# Recognizing the strands and loops of ComK with a helical minibinder

The competence protein ComK, from Bacillaceae, presents a chemically mixed site. Its loops carry tyrosines, which combine a nonpolar ring with a hydroxyl group, and a neighbouring strand exposes histidine, arginine and backbone amides. A partner must cover the nonpolar surfaces while compensating the polar groups for the water it displaces.

Target sequence: MRSEEKPEYIIEKQTKAIMTKNTTYYRTQILEGGKKRHSSYTLEHILDQSCIAFGSSLKGRKDAVKEILHSASKLPVPIDTDSGLYMLPTSSLKSNDCVWLAYHHIKFYEGRDDKTFIGFRDGTGIYVNASYNIIDMQHKRTSQLIIYFNREKIFGGRGST

Starting binder, 63 residues: MSREEKNKKVFKAYEREFGVLSELESEEEFEEVVEMLKKKMPDFSREEIRSAIEALQEEIRED

Backbone model:
């Protein structure tokens, strides 16, 4: 009996970005450190499987984030709040040019015409097809989400014994 | 079966054995992949498997 099959890709701390890249053979491109990796699975499938691996579905997490942020679209998603793994989309998940970025890997972002350059902390970067204002909003919304899930850790000890 | 369909089947077998596709770093790594996939895909010739892996590697380099 064999049990040597590799598990499907799970978004982890080293994942910088993940995006739709439809070619003849693969559908999703993944950026990790200095490497590009590729999967035949869709971006949405990988996101959902990653969420499930950390305890609940993508849909369940989106429903929670919708309530926290009072927003219905382009919702950032916590993958693993314990390790600080939060992913934010640059556009609709259904868009061919959607990129999901790992918050903790983003060092800076700069607008260039109608696109934005994302500078990662490891010195690499990519252009995404979204305006500076969209990226800035998504970054700030993700910051709000991080504070929400870490509120007790940050502000706990208010004297309740 | 078309070349494209063969390549897709080889990639699926690759993913089961090795996970997500990356650029292969050496001739030794390339040969190890081909030999493993030959064992897993008895209906495919070694040449069909090699050609598929080469096509996948070329597509990575064009990204």
């Amino acid at each position: 009996m064999r049990s040597e099959e590799k598990p499907e890709y799970i978004i982890e701390k080293q994942t910088k970005a993940i995006m739709t890249k439809n070619t003849t053979y693969y559908r999703t491109q993944i950026l990790e450190g200095g490497k590009k990796r590729h999967s035949s699975y869709t971006l949405e499938h990988i996101l959902d499987q990653s969420c499930i691996a950390f305890g609940s579905s993508l849909k369940g997490r989106k429903d929670a984030v919708k309530e926290i942020l009072h927003s219905a679209s382009k919702l950032p998603v916590p993958i693993d709040t314990d390790s600080g793994l939060y992913m934010l989309p640059t556009s609709s998940l259904k868009s061919n040019d959607c990129v999901w970025l790992a918050y903790h890997h983003i060092k800076f972002y700069e607008g260039r015409d109608d696109k934005t350059f994302i500078g990662f902390r490891d010195g690499t970067g990519i252009y995404v097809n979204a305006s500076y204002n969209i990226i800035d909003m998504q970054h700030k919304r993700t910051s709000q989400l991080i504070i929400y899930f870490n509120r007790e850790k940050i502000f706990g000890g208010r004297g309740s014994t | 079966m078309s070349r494209e369909e063969k390549n897709k089947k080889v990639f699926k077998a690759y993913e089961r054995e090795f996970g997500v596709l990356s650029e292969l770093e050496s001739e030794e790594e390339f040969e190890e992949v081909v030999e493993m996939l030959k064992k897993k895909m008895p209906d495919f010739s070694r040449e069909e498997i090699r050609s598929a892996i080469e096509a996948l590697q070329e597509e990575i380099r064009e990204d």

The binder's first and third helices meet the target's Tyr25 and Tyr26, while the loop after helix 1 runs along the target's Arg37 and His38. Each step makes substitutions in the best binder so far, the incumbent, and is compared with it. All structures and binding effects here are computed and would need experimental confirmation.

## Step 1: F11V

With F11V, the design is predicted to bind better and becomes the incumbent. The binder's Phe11, in helix 1, lies against the target's Tyr25, Tyr26 and Ser40, whereas valine reaches only Tyr25. New contacts form nearby: binder Glu15 with target Ser39, Ala55 with Tyr25, and Leu56 with Tyr26, although binder Glu59 stops packing against Tyr26. The smaller side chain may let its neighbours settle closer.

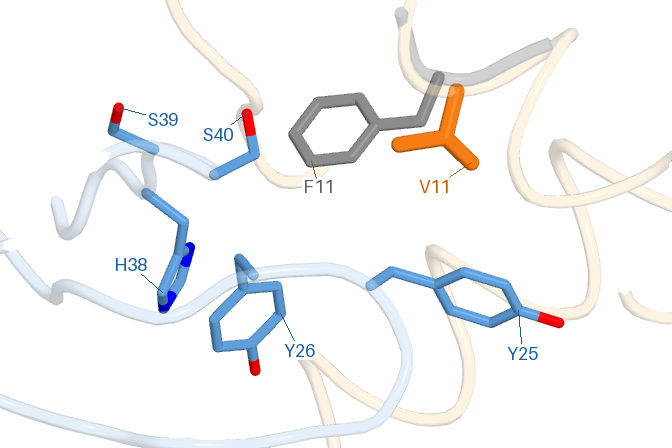
F11V beside the target's Tyr25, Tyr26 and Ser40, with the old side chain gray, the new one orange and target residues blue. Here and below, any dashes link polar atoms that lie close in one sampled model; the text follows the consensus of the predictions, so the two can differ.

## Step 2: E4S

E4S leaves predicted affinity essentially unchanged, and the incumbent stays. Near the start of helix 1, the binder's Glu4 rests on the target's Thr24, while serine makes no lasting contact. That peripheral touch apparently contributes little.

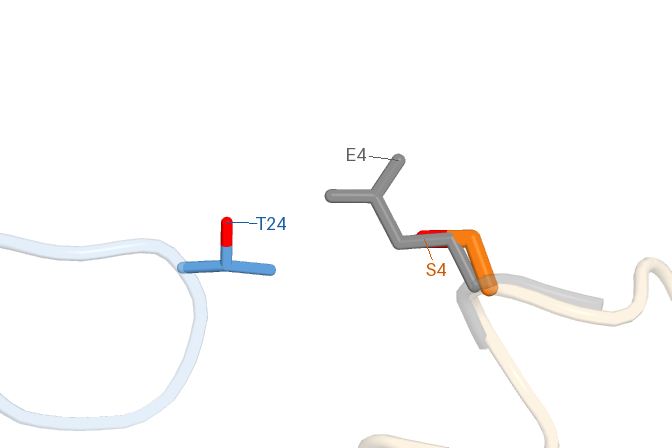
E4S near the target's Thr24.

## Step 3: N7W/E59L

N7W/E59L brings a large predicted loss and is discarded. In helix 1, tryptophan keeps the packing of binder Asn7 against target Tyr25 but loses its hydrogen bond. In helix 3, leucine still touches the target's loop but gives up the hydrogen bonds of Glu59 to Thr23, Thr24 and Tyr26. Nonpolar contact seems a poor exchange for these bonds, though the cost cannot be divided between the substitutions.

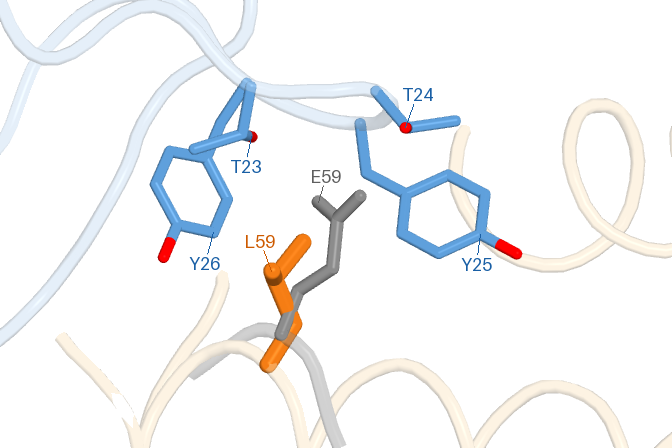
E59L beside the target's Thr23, Thr24, Tyr25 and Tyr26.

## Step 4: L21Y/D63M

The L21Y/D63M variant is expected to be a much weaker binder and is set aside. Tyrosine keeps the contacts of the binder's loop residue Leu21 with target Tyr26 and His38, and adds Ser39. At the binder's C terminus, methionine loses the hydrogen bonds of Asp63 to Tyr26 and His38, touching only the target's Lys21. Either the added bulk or the missing bonds could be responsible.

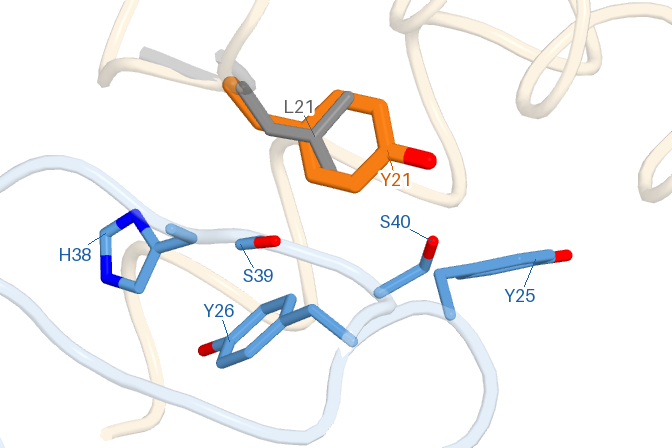
L21Y among the target's Tyr26, His38 and Ser39.

## Step 5: R46D

Predicted binding is about the same after R46D, which is not retained. Neither side chain at this position in the binder's helix 3 makes steady contact with the target, which probably explains why reversing the charge matters so little.

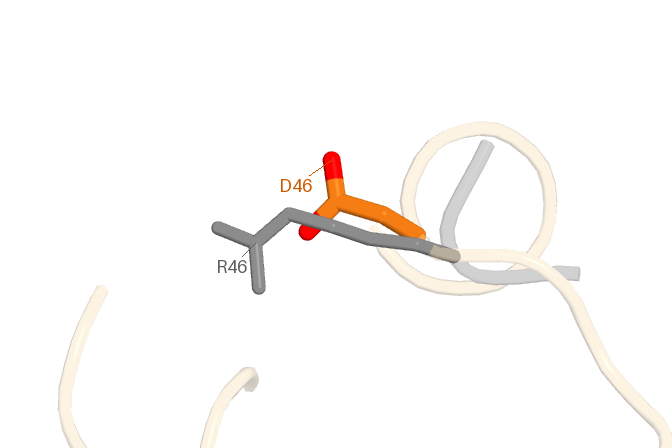
R46D, with no target residue close enough to be drawn.

## Step 6: N7I/K40R

Predicted affinity falls with N7I/K40R, so the incumbent stands. Isoleucine at binder position 7 packs against target Tyr25 but cannot supply asparagine's hydrogen bond. In helix 2, binder Lys40 has no regular partner, and arginine brings its positive charge near the target's Arg2. Both changes could hurt, and neither is tested alone.

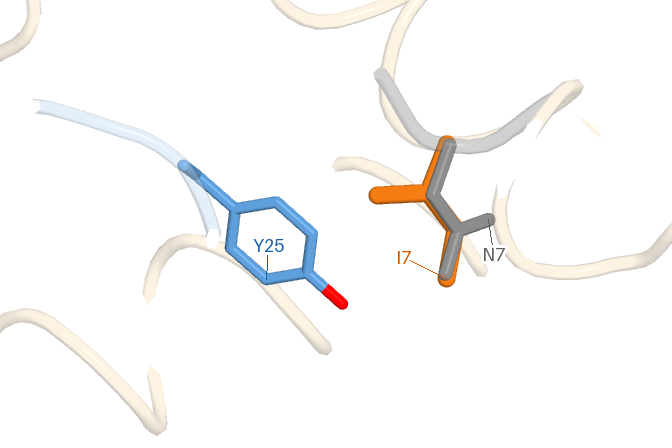
N7I next to the target's Tyr25.

## Step 7: L21V

The L21V design is predicted to bind worse and is dropped. Valine preserves the binder loop's backbone hydrogen bond and packing with target His38, but no longer reaches Tyr26. Leucine's extra carbon probably lets it bridge the two rings.

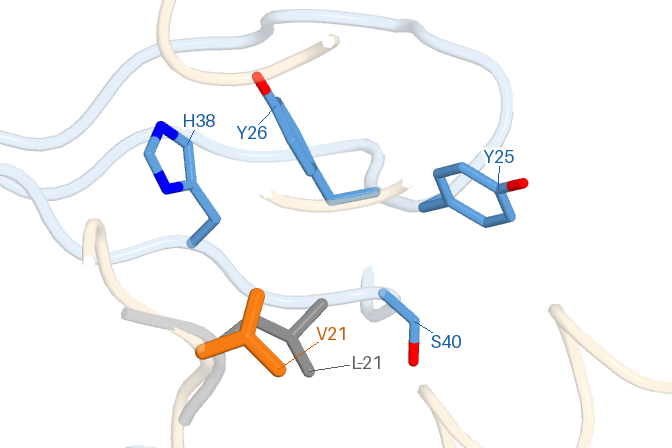
L21V near the target's Tyr26 and His38.

## Step 8: F18N/S22E

F18N/S22E yields a predicted gain, and both substitutions enter the incumbent. At binder position 22, in the loop, a serine hydrogen bond to target Arg37 becomes a glutamate salt bridge. In helix 1, Phe18 has no steady target contact, and asparagine only grazes the target's Lys6. The charge pair is the more visible explanation, but the shared result cannot establish that.

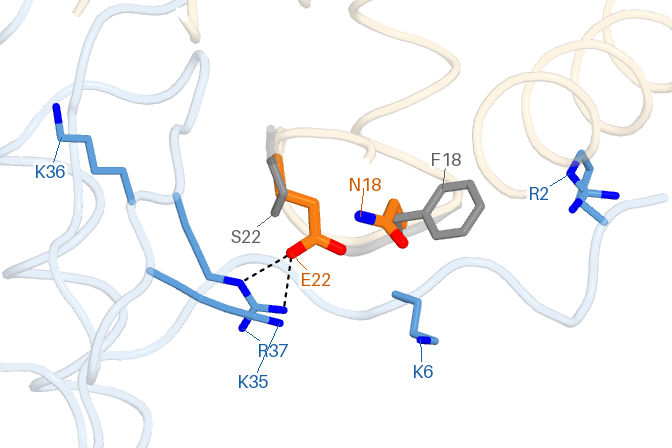
S22E and F18N with the target's Arg37 and Lys6.

## Step 9: E22A/L56W

E22A/L56W is expected to give a weaker binder and is not kept. Alanine at binder position 22 removes the salt bridge to target Arg37. In helix 3, Leu56 touches both the target's Tyr25 and Tyr26, while the larger tryptophan touches only Tyr25. Each substitution gives up an interaction, so either may contribute.

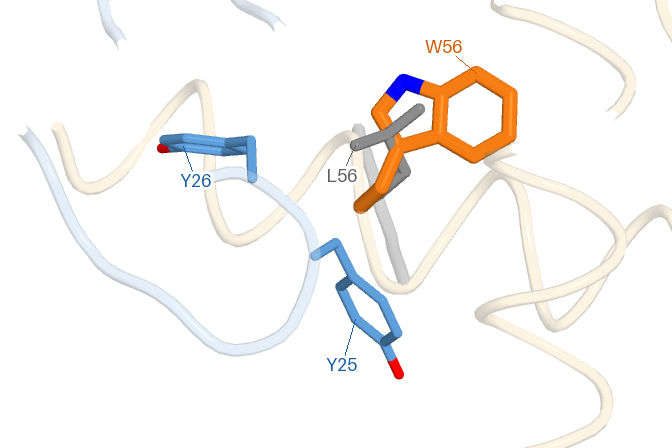
L56W against the target's Tyr25 and Tyr26.

## Step 10: E4L

Predicted affinity rises with E4L, which is carried forward. Binder position 4 trades glutamate's contact with target Thr24 for leucine's contact with Tyr25. Elsewhere, a backbone hydrogen bond between binder Arg16 and target Lys6 disappears. Since serine here makes no difference, the benefit probably comes from nonpolar cover on the tyrosine ring, and not simply from removing a charge.

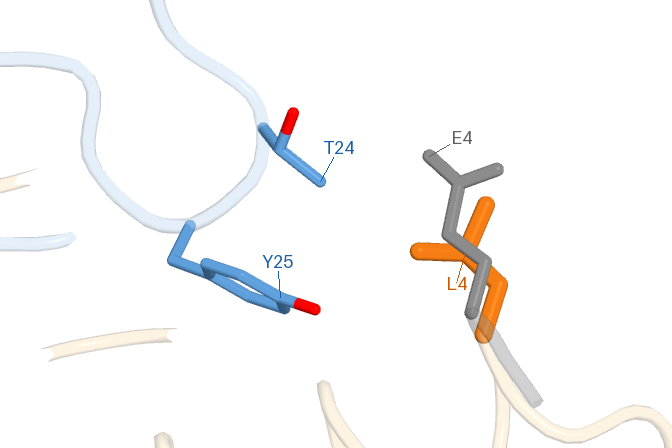
E4L beside the target's Thr24 and Tyr25.

## Step 11: E15Q

E15Q produces a predicted loss, and glutamate is retained. From helix 1, the binder's Glu15 packs along target Ser39, Ser40 and Tyr41, hydrogen bonding to both serines. Glutamine keeps the packing and the bonds to Ser40 but loses the bond to Ser39. A carboxylate, with two accepting oxygens, appears to suit this cluster of donors better than an amide.

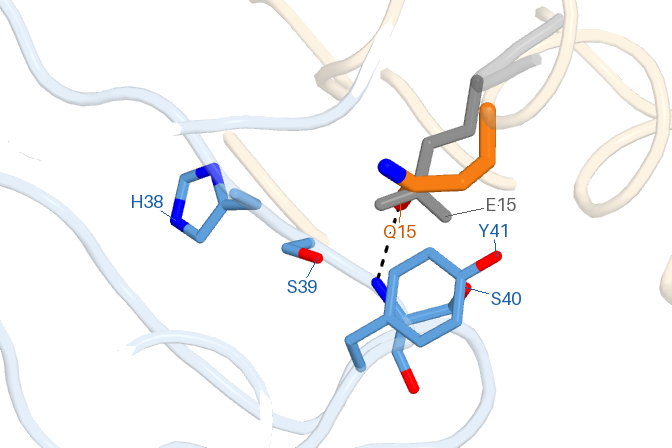
E15Q along the target's Ser39, Ser40 and Tyr41.

## Step 12: I60M

I60M is predicted to bind about as well as the incumbent, which remains in place. Both side chains extend from the binder's helix 3 onto target Tyr26 and His38. The position seems to tolerate either nonpolar shape.

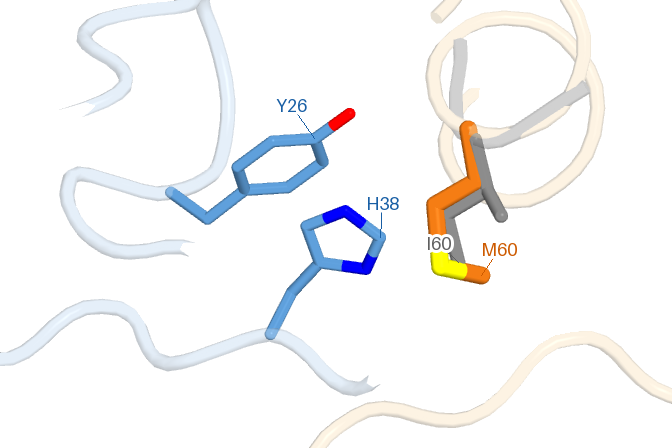
I60M against the target's Tyr26 and His38.

## Step 13: K40Y

With K40Y, predicted affinity falls sharply, and the variant is rejected. The binder's Lys40, in helix 2, has no steady target contact, and the tyrosine variant cannot be placed on the target with confidence. Contacts do not explain this result; an effect on the binder's own fold is one possibility.

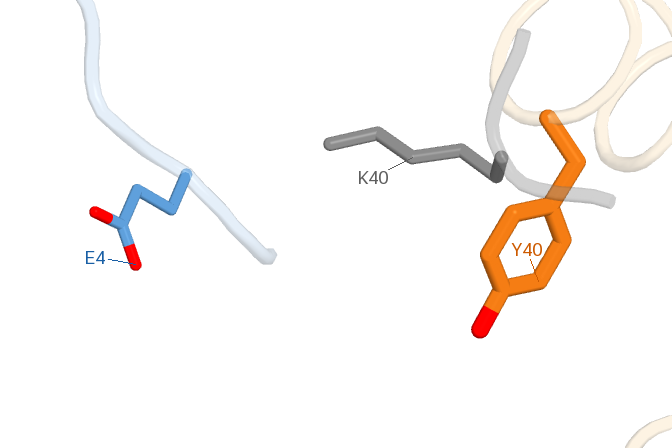
K40Y laid onto the earlier design's pose, near the target's Glu4.

## Step 14: L21Y

L21Y alone is predicted to bind far worse, leaving the incumbent unchanged. Tyrosine matches the packing of binder Leu21 on target Tyr26, His38 and Ser39, and even adds a backbone hydrogen bond to His38. However, binder Glu59 loses its backbone bond to Tyr26. The ring may be too bulky to fit without disturbing its surroundings, which could also account for the loss in step 4.

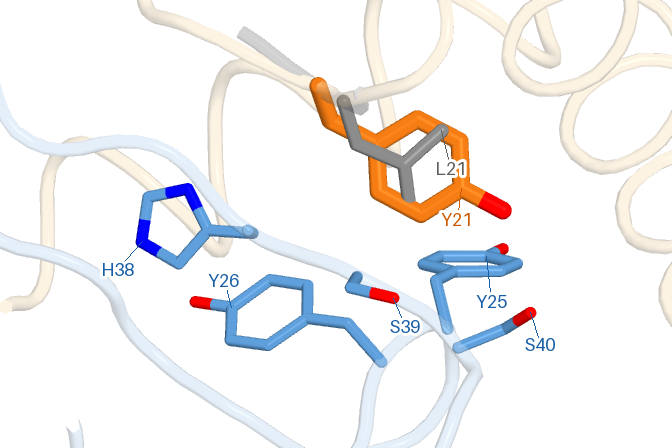
L21Y with the target's Tyr26, His38 and Ser39.

## Step 15: D63S

D63S has little effect on predicted affinity and is not adopted. The binder's terminal Asp63 forms a salt bridge with target Lys21 and hydrogen bonds with Tyr26 and His38. Serine replaces all of these with a backbone hydrogen bond to target Lys36. Interactions at a chain end, often mobile and exposed to water, may be worth less than they appear.

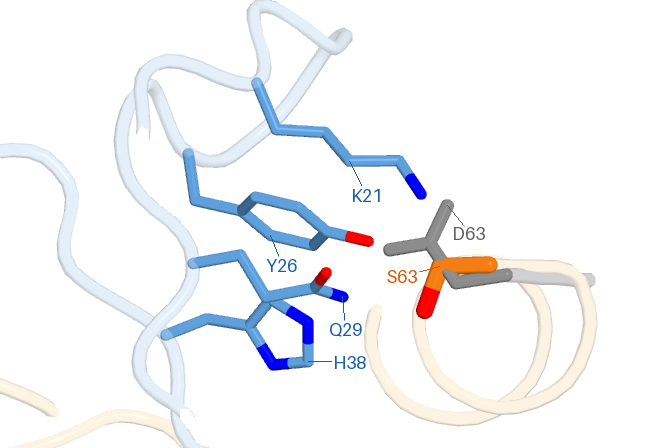
D63S near the target's Lys21, Tyr26 and His38.

## Step 16: R16K

The R16K variant is expected to be a comparable binder, so arginine stays. Both residues at this position in the binder's helix 1 pack against target Glu5 and form a salt bridge with it. Either positive group evidently serves.

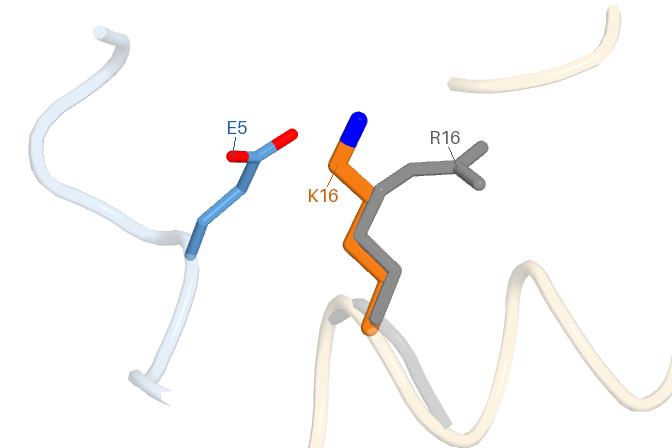
R16K facing the target's Glu5.

## Step 17: I60K/D63G

A large predicted loss follows I60K/D63G, and the pair is discarded. Lysine at binder position 60 still lies on target Tyr26 and His38, but introduces a charge where isoleucine is nonpolar. Glycine replaces the interactions of binder Asp63 with a backbone bond to target Lys21. Binder Glu59 also loses backbone-mediated bonds to target Tyr25 and Tyr26. The tolerance of D63S casts suspicion on the lysine, though glycine's flexibility could matter too.

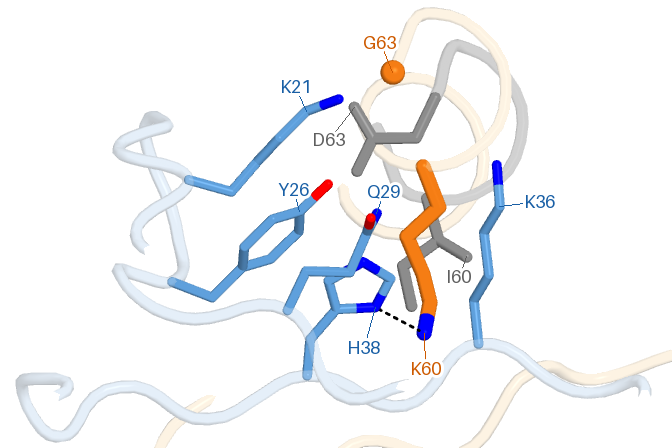
I60K and D63G near the target's Lys21, Tyr26 and His38.

## Step 18: N18D

N18D is predicted to bind worse and is not kept. At binder position 18, aspartate, like asparagine, only brushes the target's Lys6. Farther away, binder Glu59 loses its backbone bond to target Tyr26. The local contacts offer no clear reason for the result.

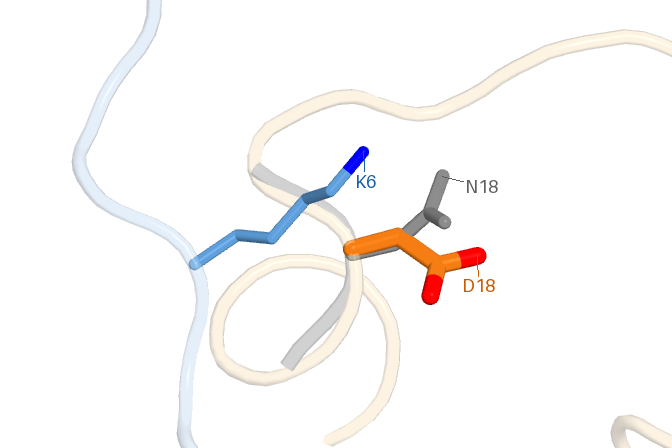
N18D near the target's Lys6.

## What ComK asks of a binder

The best design is the incumbent from step 10, carrying E4L/F11V/F18N/S22E. It is predicted to bind far better than the starting design, and its interface is modelled with confidence.

Final sequence: MSRLEKNKKVVKAYERENGVLEELESEEEFEEVVEMLKKKMPDFSREEIRSAIEALQEEIRED

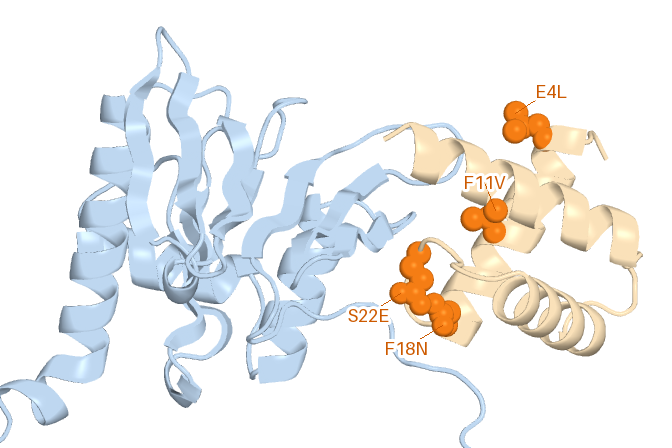
The final complex, with the target pale blue, the binder pale orange and the side chains that differ from the start as orange spheres.

The predictions favor aliphatic side chains of well-matched size around the target's Tyr25, Tyr26 and His38. Binder Leu4 and Val11 cover Tyr25, Leu56 spans both tyrosines, and isoleucine or methionine at position 60 meets Tyr26 and His38. Position 21 is particularly selective, preferring leucine to both the smaller valine and the larger tyrosine.

Around this core, the predictions favor polar partners, most clearly binder Glu15 at the target's Ser39 and Ser40. Binder Glu22 opposite target Arg37, Asn7 at Tyr25 and Glu59 along Thr23 to Tyr26 also appear worth keeping, although that evidence comes from paired substitutions. Binder position 16 accepts either arginine or lysine, and positions 46 and 63 allow some freedom.

The predictions disfavor aromatic bulk at binder positions 11 and 21, tyrosine at 40 and aspartate at 18. Less certainly, they also disfavor lysine at 60 and nonpolar replacements for the hydrogen-bonding residues at 7 and 59.